# A minibinder against a Rhodobacterales ABM domain protein

The site on this ABM domain-containing protein from Rhodobacterales posed a mixed chemical problem. Alanine-rich helices offered few polar partners, yet charged side chains lay among them, and a neighbouring strand and loop presented backbone groups and hydroxyls. A binder had to cover the nonpolar surface without stranding polar groups away from water.

Target sequence: MPLTILNTYALLSTPEAFTAAIEALAARVETEGHPGIRGYRFFVNAGDSTARAVIDYDDAAAWIGHHDIAMPWPEMKALHSVARLTDVVFLGDLTPEIQAWIDTSTLTATIHSGNAPTAGFTR

Starting binder, 84 residues: RNFYYYDADEIVEGLLFAYYLLQGRDLSDEEKEEAQESFFEQIENYAEDVDDEFIELLKEFRDSDDPEFAEIAEEVLDVILENR

Folding the sequences together gives this model.
């Protein structure tokens, strides 16, 4: 079951620091990351010191595999040193397997779940 | 491990690497100074919480073949030792 994640970040440093960190992270995810990541897009809003991500996964296993692979990376540590993840929206199922992964973390972000797919398309 | 929470060593490692990555960008002197102040203020706040093992790793980073990375590692190490 496909899954799209919307992240919101509060910047802890400058927008330029966020951009530098995410360019390195996204490049590494593209070449070395989990093959089930279908889209990995980030946006910075300098005007209100926030950032957002839209990440598309093939399924829950891709979500879990991505975090297992990337959490030890210096690029991922750099991102979370310059931005605090505040909100995570699950568009698609927050599966029991994902919930178990989250339960073993010290996640402080607000999780928004219960969003079932209804209609749409991609080209 | 913890996707949304790193320990002090990991946060300082992340700050060091984020600052290094920023050096590769074409920024104004003002933008660089603002970022520098933000990074080192945060590193000061974590100085008491980092492990001795991480301090030894920073000393190894000073021996890097990349002189910019080595210089940043030395600055980070100095701030940590000054604030422990």
């Amino acid at each position: 079951m496909p899954l799209t994640i919307l992240n919101t970040y509060a910047l802890l440093s400058t927008p330029e620091a966020f951009t530098a960190a995410i360019e390195a992270l996204a490049a590494r995810v593209e070449t070395e990351g989990h093959p089930g990541i279908r889209g990995y897009r980030f946006f910075v809003n300098a005007g209100d010191s926030t950032a957002r991500a839209v990440i598309d996964y093939d399924d829950a296993a891709a979500w879990i595999g991505h975090h297992d692979i990337a959490m030890p990376w210096p690029e991922m540590k750099a991102l979370h040193s310059v931005a605090r993840l505040t909100d995570v929206v699950f568009l698609g199922d927050l599966t029991p397997e994902i919930q178990a992964w989250i339960d073993t973390s010290t996640l402080t972000a607000t999780i928004h779940s219960g969003n079932a797919p209804t209609a749409g398309f991609t080209r | 491990r913890n996707f949304y929470y790193y320990d002090a060593d990991e946060i300082v490692e992340g700050l060091l690497f984020a600052y290094y990555l920023l050096q590769g960008r074409d920024l104004s002197d003002e933008e660089k100074e603002e970022a520098q102040e933000s990074f080192f203020e945060q590193i000061e706040n974590y100085a008491e919480d980092v492990d001795d093992e991480f301090i030894e790793l920073l000393k190894e980073f000073r021996d890097s073949d990349d002189p910019e990375f080595a210089e940043i590692a030395e600055e980070v190490l100095d701030v940590i030792l000054e604030n422990r």

All structures and outcomes here were computed, not measured, with binding predicted from a model's interface score. Each step was built on, and compared with, the best design so far, called the working design. Substituted residues always belong to the binder, and the residues they touch to the target.

## The N-terminal loop and first helix

Step 1 changed Phe3 to Met, Ala18 to Tyr and Leu21 to Phe. Phe3 had rested on target His67, Met71 and Trp101, Ala18 on Ala78, and Leu21 on Ala24. Predicted affinity fell sharply. Met3 found no lasting partner, although Tyr18 added target Ala17 and Val82, and Phe21 added Glu75. The new rings may have crowded the helices while the Trp101 patch lost its cover.

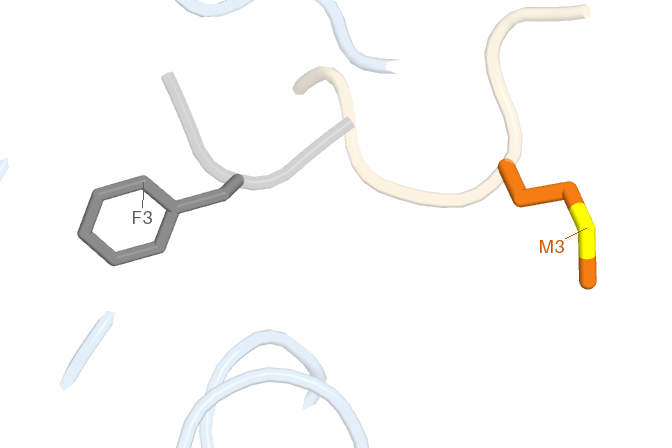
Phe3 to Met, with the old binder overlaid on the new pose, the old side chain gray and the new orange; no target residue (blue in the close-ups) is near enough to draw. Dashes in these pictures mark polar contacts in a single prediction; only those that persist from model to model count as bonds in the text.

In step 2, Tyr4 went to Trp, Leu15 to Val and Leu22 to Ile. The old residues had touched target Leu85 and Leu107, Ser81, and Glu16, respectively. Predicted affinity held level, and the starting design stayed. Trp4 moved onto target His67, Met71 and Trp101, Val15 made a backbone hydrogen bond to Ser81, and Ile22 met Ala17. These hydrophobic swaps apparently traded comparable contacts.

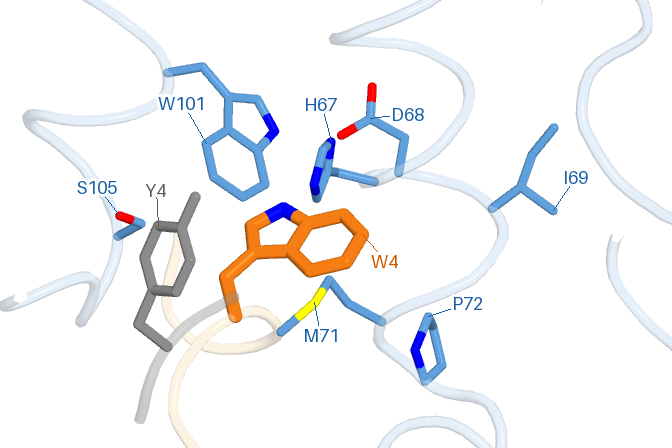
Tyr4 to Trp near target His67, Met71 and Trp101, with the old binder overlaid on the new pose.

Step 3 took Gly14 to Trp, Leu15 to Ser and Phe17 to Tyr. Gly14 had grazed target Lys77, Ala78 and Ser81, Leu15 had leaned on Ser81, and Phe17 had covered Pro74, Glu75 and Ala78. The set was expected to hurt badly. Trp14 reached target Pro74 and Lys77, but Tyr17 kept only Pro74 and Ser15 nearly lost contact. Bulk in place of glycine may have displaced the helix.

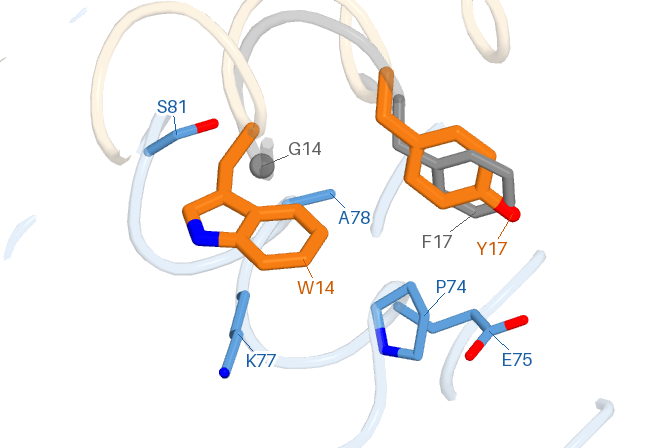
Phe17 to Tyr and Gly14 to Trp beside target Pro74, Lys77 and Ala78.

## The loop beside target Thr106

Step 4 combined Phe3 to Leu, Tyr4 to Glu and Glu10 to Gln. The two rings had lain on the target's Trp101 patch and its Leu85 and Leu107, while Glu10 touched Lys77. The variant was about equal by the score and was not kept. Leu3 only brushed target Thr106 and Gln10 stayed on Lys77, while Glu4 hydrogen-bonded to Thr108 and the Ala109 backbone. Those bonds perhaps offset the lost aromatic packing.

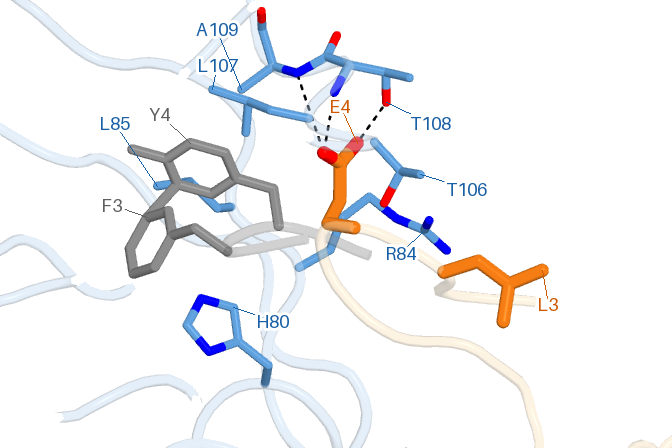
Tyr4 to Glu and Phe3 to Leu near target Thr106, Leu107 and Thr108.

Step 5 changed Phe3 to Ser, Tyr4 to Phe and, in the second helix, Gln42 to Leu. The rings began as in step 4, and Gln42 had scarcely reached target Leu12 and Ser81. Predicted affinity rose, and this became the working design. Phe4 settled among target Trp63, His67, Leu85, Trp101 and Leu107, Ser3 hydrogen-bonded to Thr106, and Leu42 packed against Leu12. One ring now did much of the work of two, a plausible benefit, though no substitution was tested alone.

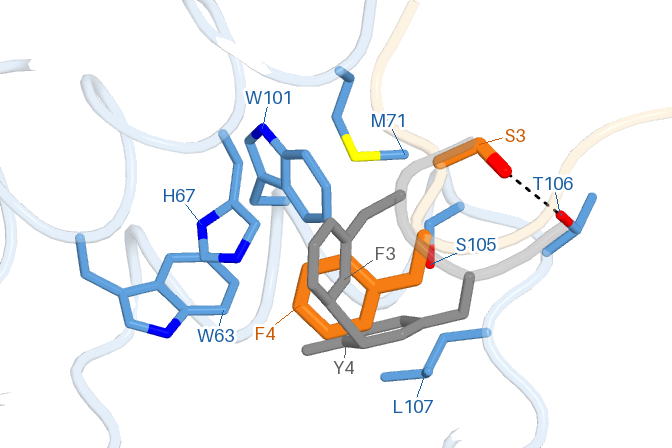
Tyr4 to Phe and Phe3 to Ser by target Trp63, His67, Trp101 and Thr106.

For step 6, Tyr5 went to Glu and Glu10 to Lys. Tyr5 had touched target Thr106, Leu107 and Thr108, and Glu10 had faced Lys77. The pair was far inferior by the score. No reliable complex emerged, so new contacts could not be read. Repulsion between Lys10 and target Lys77 was a possible cause, as was losing the ring.

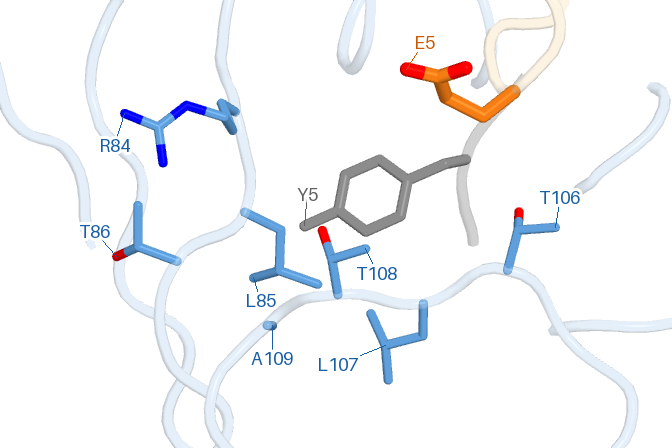
Tyr5 to Glu near target Thr106, Leu107 and Thr108, with the variant overlaid on the earlier pose.

## Around target Lys77 and Val82

Step 7 changed Glu10 to Val, Phe39 to His and Leu42 to Asn. These had met target Lys77, Ala17 and Val82, and Leu12, respectively. Predicted affinity dropped steeply. Val10 still touched target Lys77, but His39 and Asn42 were left with glancing contacts. Polar side chains probably suited that nonpolar patch poorly, and valine offered the lysine no charge partner.

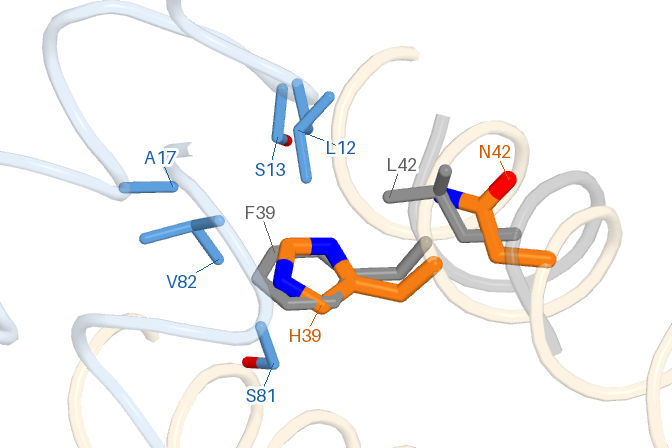
Phe39 to His and Leu42 to Asn opposite target Leu12, Ala17 and Val82.

Step 8 paired Tyr6 to Lys with Asp52 to Glu. Tyr6 had packed against target Met71, Met76, Lys77 and His80 and hydrogen-bonded to the Met71 backbone; Asp52, in the third helix, had no regular partner. The pair was expected to help and was carried forward. Lys6 turned to target Thr106 and Thr108, and Glu52 stayed off the interface. The binder's loop rearranged: Tyr5 took over the old Tyr6 site, while Asn2 and Ser3 bonded to the backbones of target His80 and Leu85. This new fit probably explained the gain.

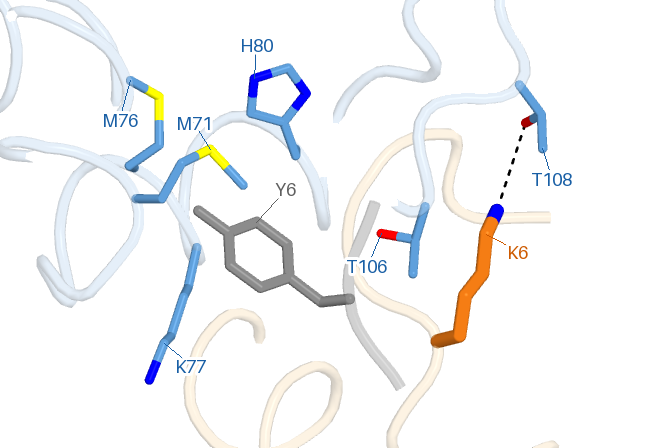
Tyr6 to Lys among target Met71, His80, Thr106 and Thr108.

In step 9, Phe4 went to Gln, Glu10 to Phe and Ile11 to Leu. Phe4 had sat among target Met71, His80, Leu85, Trp101 and Leu107, Glu10 had formed a salt bridge with Lys77, and Ile11's backbone had bonded to Ser81. Predicted affinity fell a long way. Gln4 held no stable contact, Phe10 touched target Lys77 without pairing its charge, and Leu11 only skimmed the surface. The new bonds from binder Asn2 and Ser3 also vanished, suggesting that the loop had come loose.

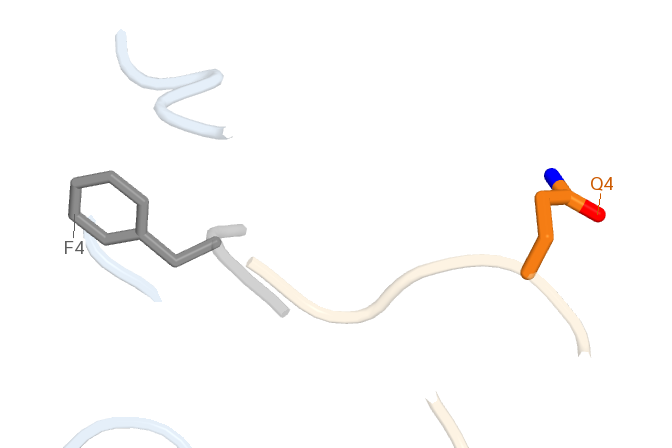
Phe4 to Gln, with the old binder overlaid on the new pose and no target residue close enough to draw.

Step 10 took Glu10 to His, Phe17 to Met and Glu34 to Lys. Glu10 had paired with target Lys77, Phe17 had spanned Pro74, Glu75 and Ala78, and Glu34 had touched Thr14. By the score, the variant was much inferior. His10 made no salt bridge, Met17 missed target Glu75, and Lys34 all but left Thr14. Lost charge pairing and thinner packing may both have contributed.

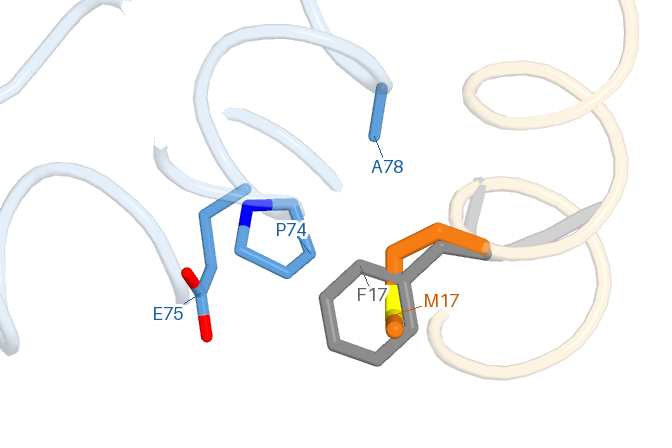
Phe17 to Met against target Pro74, Glu75 and Ala78.

## The second helix and the acidic face of the first

Step 11 changed Ser38 to Glu and Ser64 to Gly. Ser38 had packed against and hydrogen-bonded to target Ser13, whereas Ser64 lay in a loop off the interface. This was expected to hurt. Glu38 kept the bond but not the packing, and Gly64 touched nothing consistently. The contacts gave no clear explanation, though glycine may have loosened the binder's fold.

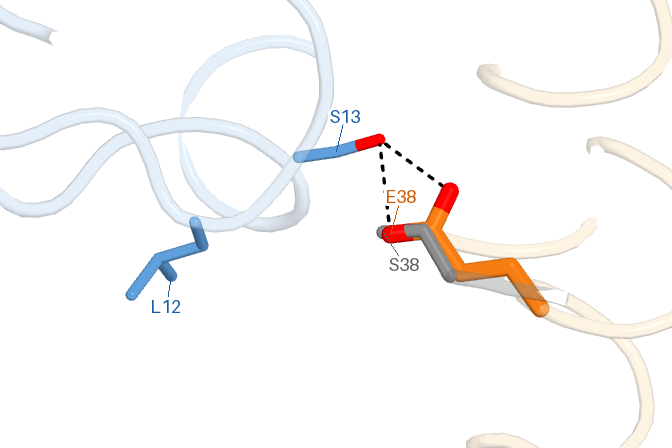
Ser38 to Glu beside target Leu12 and Ser13.

Step 12 combined Phe4 to His, Glu13 to Arg and Phe17 to Tyr. The phenylalanines had occupied the target's Trp101 and Pro74 patches, and Glu13 had formed a salt bridge with Lys77. Predicted affinity plunged. The model could not place the binder with confidence. Arg13 would have put like charges together, and both replacement rings were more polar.

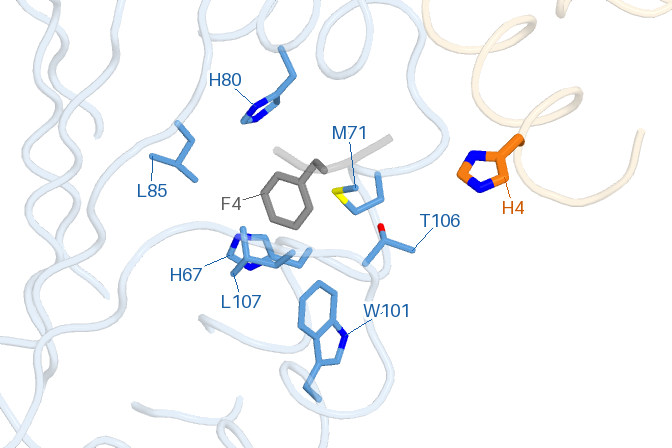
Phe4 to His near target Met71, Trp101 and Leu107, with the variant overlaid on the earlier pose.

Step 13 changed Arg1 to Ser, Glu10 to Asp and Ser38 to Glu. Arg1 had hovered near target Arg84, Glu10 had paired with Lys77, and Ser38 had bonded to Ser13. Superior by the score, the variant became the working design. Ser1 hydrogen-bonded to target Arg84, Asp10 preserved the salt bridge, and Glu38 bonded to Ser13. Removing a positive charge near Arg84 plausibly helped; Glu38, also present in step 11, earned no separate credit.

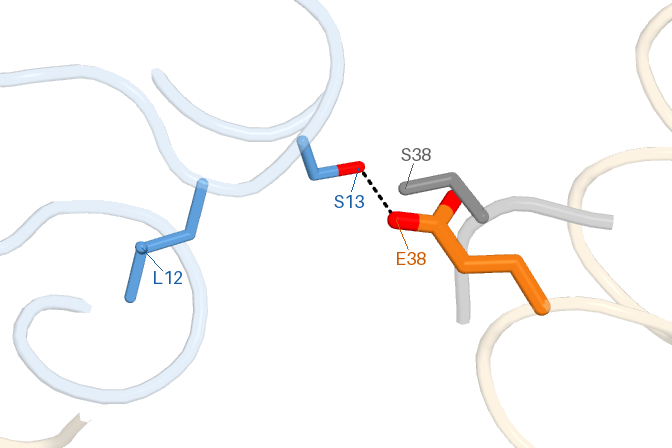
Ser38 to Glu next to target Leu12 and Ser13.

## The Trp101 patch and the binder's outer surface

Step 14 took Phe4 to Tyr and Leu21 to Gln. Phe4 had touched target Met71, His80, Trp101 and Leu107, and Leu21 had touched Ala20 and Ala24. Predicted affinity scarcely moved, so the working design stood. Tyr4 exchanged target His80 for Ser105, and Gln21 kept both alanines. Similar shapes seemingly preserved most of the packing.

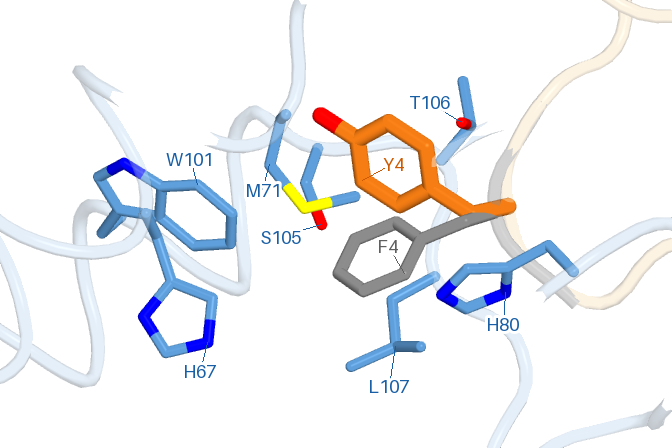
Phe4 to Tyr among target Met71, Trp101, Ser105 and Leu107.

In step 15, Ser3 went to Tyr, Phe4 to Ser and Gly14 to Asp. Ser3 had hydrogen-bonded to target Leu85 and Thr108, Phe4 had covered the Trp101 patch, and Gly14 had lain close to Lys77, Ala78 and Ser81. The combination was expected to hurt severely. It yielded no dependable pose. Moving the ring back one position probably disrupted both packing and hydrogen bonds, and Asp14 may have lacked room.

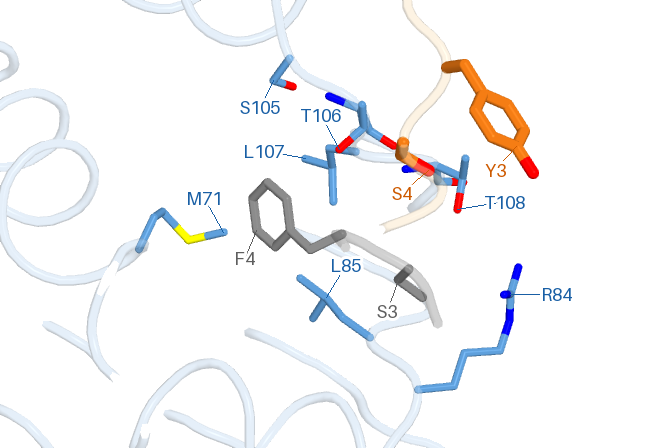
Ser3 to Tyr and Phe4 to Ser near target Met71, Leu85 and Thr108, with the variant overlaid on the earlier pose.

Step 16 changed the binder's Glu44 to Val and its Glu75 to Lys, in the second and fourth helices. Neither had had a steady target partner. The pair was expected to make little difference and was not adopted. Both replacements stayed off the interface, which likely explained this, although binder Ser1 lost its bond to target Arg84.

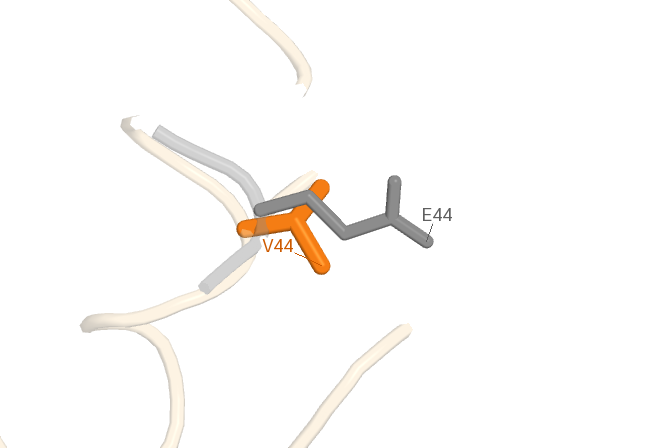
Glu44 to Val, with no target residue close enough to draw.

## The N-terminus and the far end of the first helix

Step 17 paired Ser1 to Tyr with Leu22 to Gly. Ser1 had bonded to target Arg84, and Leu22 had rested on Glu16 and Ala17. Predicted affinity fell. Tyr1 packed against target Arg84 without the bond, Gly22 lost contact, and binder Phe39 slipped off target Val82. Glycine probably left a gap and weakened the helix.

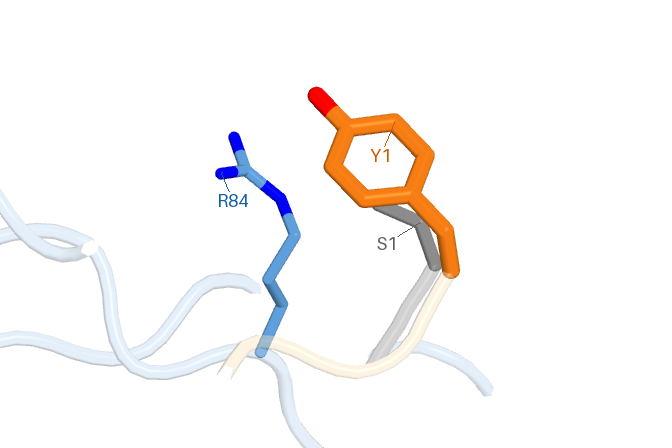
Ser1 to Tyr beside target Arg84.

Step 18 changed Ser1 to Tyr, Ser3 to Glu and Arg25 to Tyr. The serines had bonded to target Arg84, Leu85 and Thr108, while Arg25 had lain across Thr19 and Ala20 and formed a salt bridge with Glu23. The result was inferior by the score. Tyr1 made only faint contact, Glu3 bonded to target Thr106 and Thr108 but not Leu85, and Tyr25 touched Glu16 and Thr19. The new contacts apparently did not repay the lost salt bridge and hydrogen bonds.

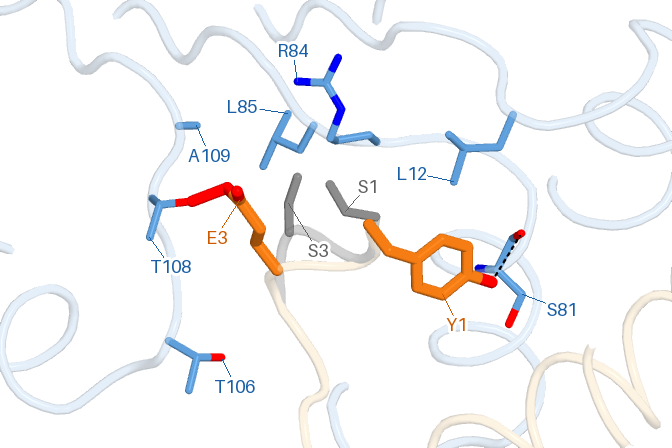
Ser3 to Glu and Ser1 to Tyr near target Arg84, Leu85 and Thr108.

Step 19 took Asn2 to Lys, Phe4 to Met and Arg25 to Trp. Asn2 had bonded to the backbone of target His80, Phe4 had covered the Trp101 patch, and Arg25 had paired with Glu23. Predicted affinity fell heavily. No trustworthy arrangement was found, perhaps because contacts at both ends of the interface were disturbed together.

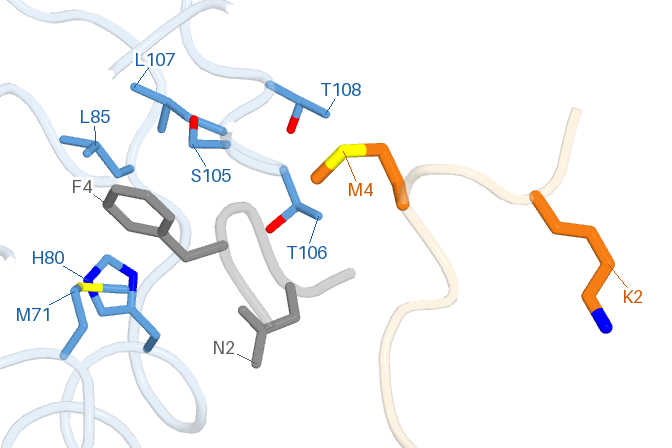
Phe4 to Met and Asn2 to Lys near target Met71, His80 and Leu107, with the variant overlaid on the earlier pose.

## The whole interface

The best design came from step 13 and carried the substitutions of steps 5, 8 and 13. Its predicted affinity was far above the start's, and its interface was modelled with confidence.

Final binder: SNSFYKDADDIVEGLLFAYYLLQGRDLSDEEKEEAQEEFFELIENYAEDVDEEFIELLKEFRDSDDPEFAEIAEEVLDVILENR

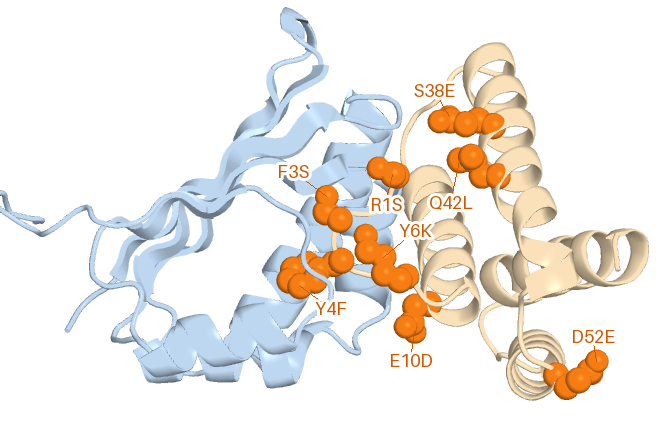
The final complex, with the target pale blue, the binder pale orange and side chains that differ from the start as orange spheres.

The predictions favored an N-terminal loop with small polar residues at binder positions 1 to 3, hydrogen-bonding to target Arg84, His80, Leu85 and Thr108. Next came Phe or Tyr at 4, against target Met71, Trp101 and Leu107, then Tyr5 by His80 and Lys6 by Thr106. Glu at 4 was tolerated only in an early variant where it found hydrogen bonds of its own.

Along the helices, the predictions favored acids at binder positions 10 and 13 facing target Lys77, although Gln10 was tolerated early on. They also favored Phe17 over target Pro74 and Ala78, small residues at 14 and 18, hydrophobic ones at 22, 39 and 42, and Arg25 paired with target Glu23.

The features to avoid were positive charge facing target Lys77, bulk where the helices met closely, polar residues against target Leu12 and Val82, and losing the ring at binder position 4 without compensation. Because every step combined substitutions, these preferences remained inferences about predicted binding.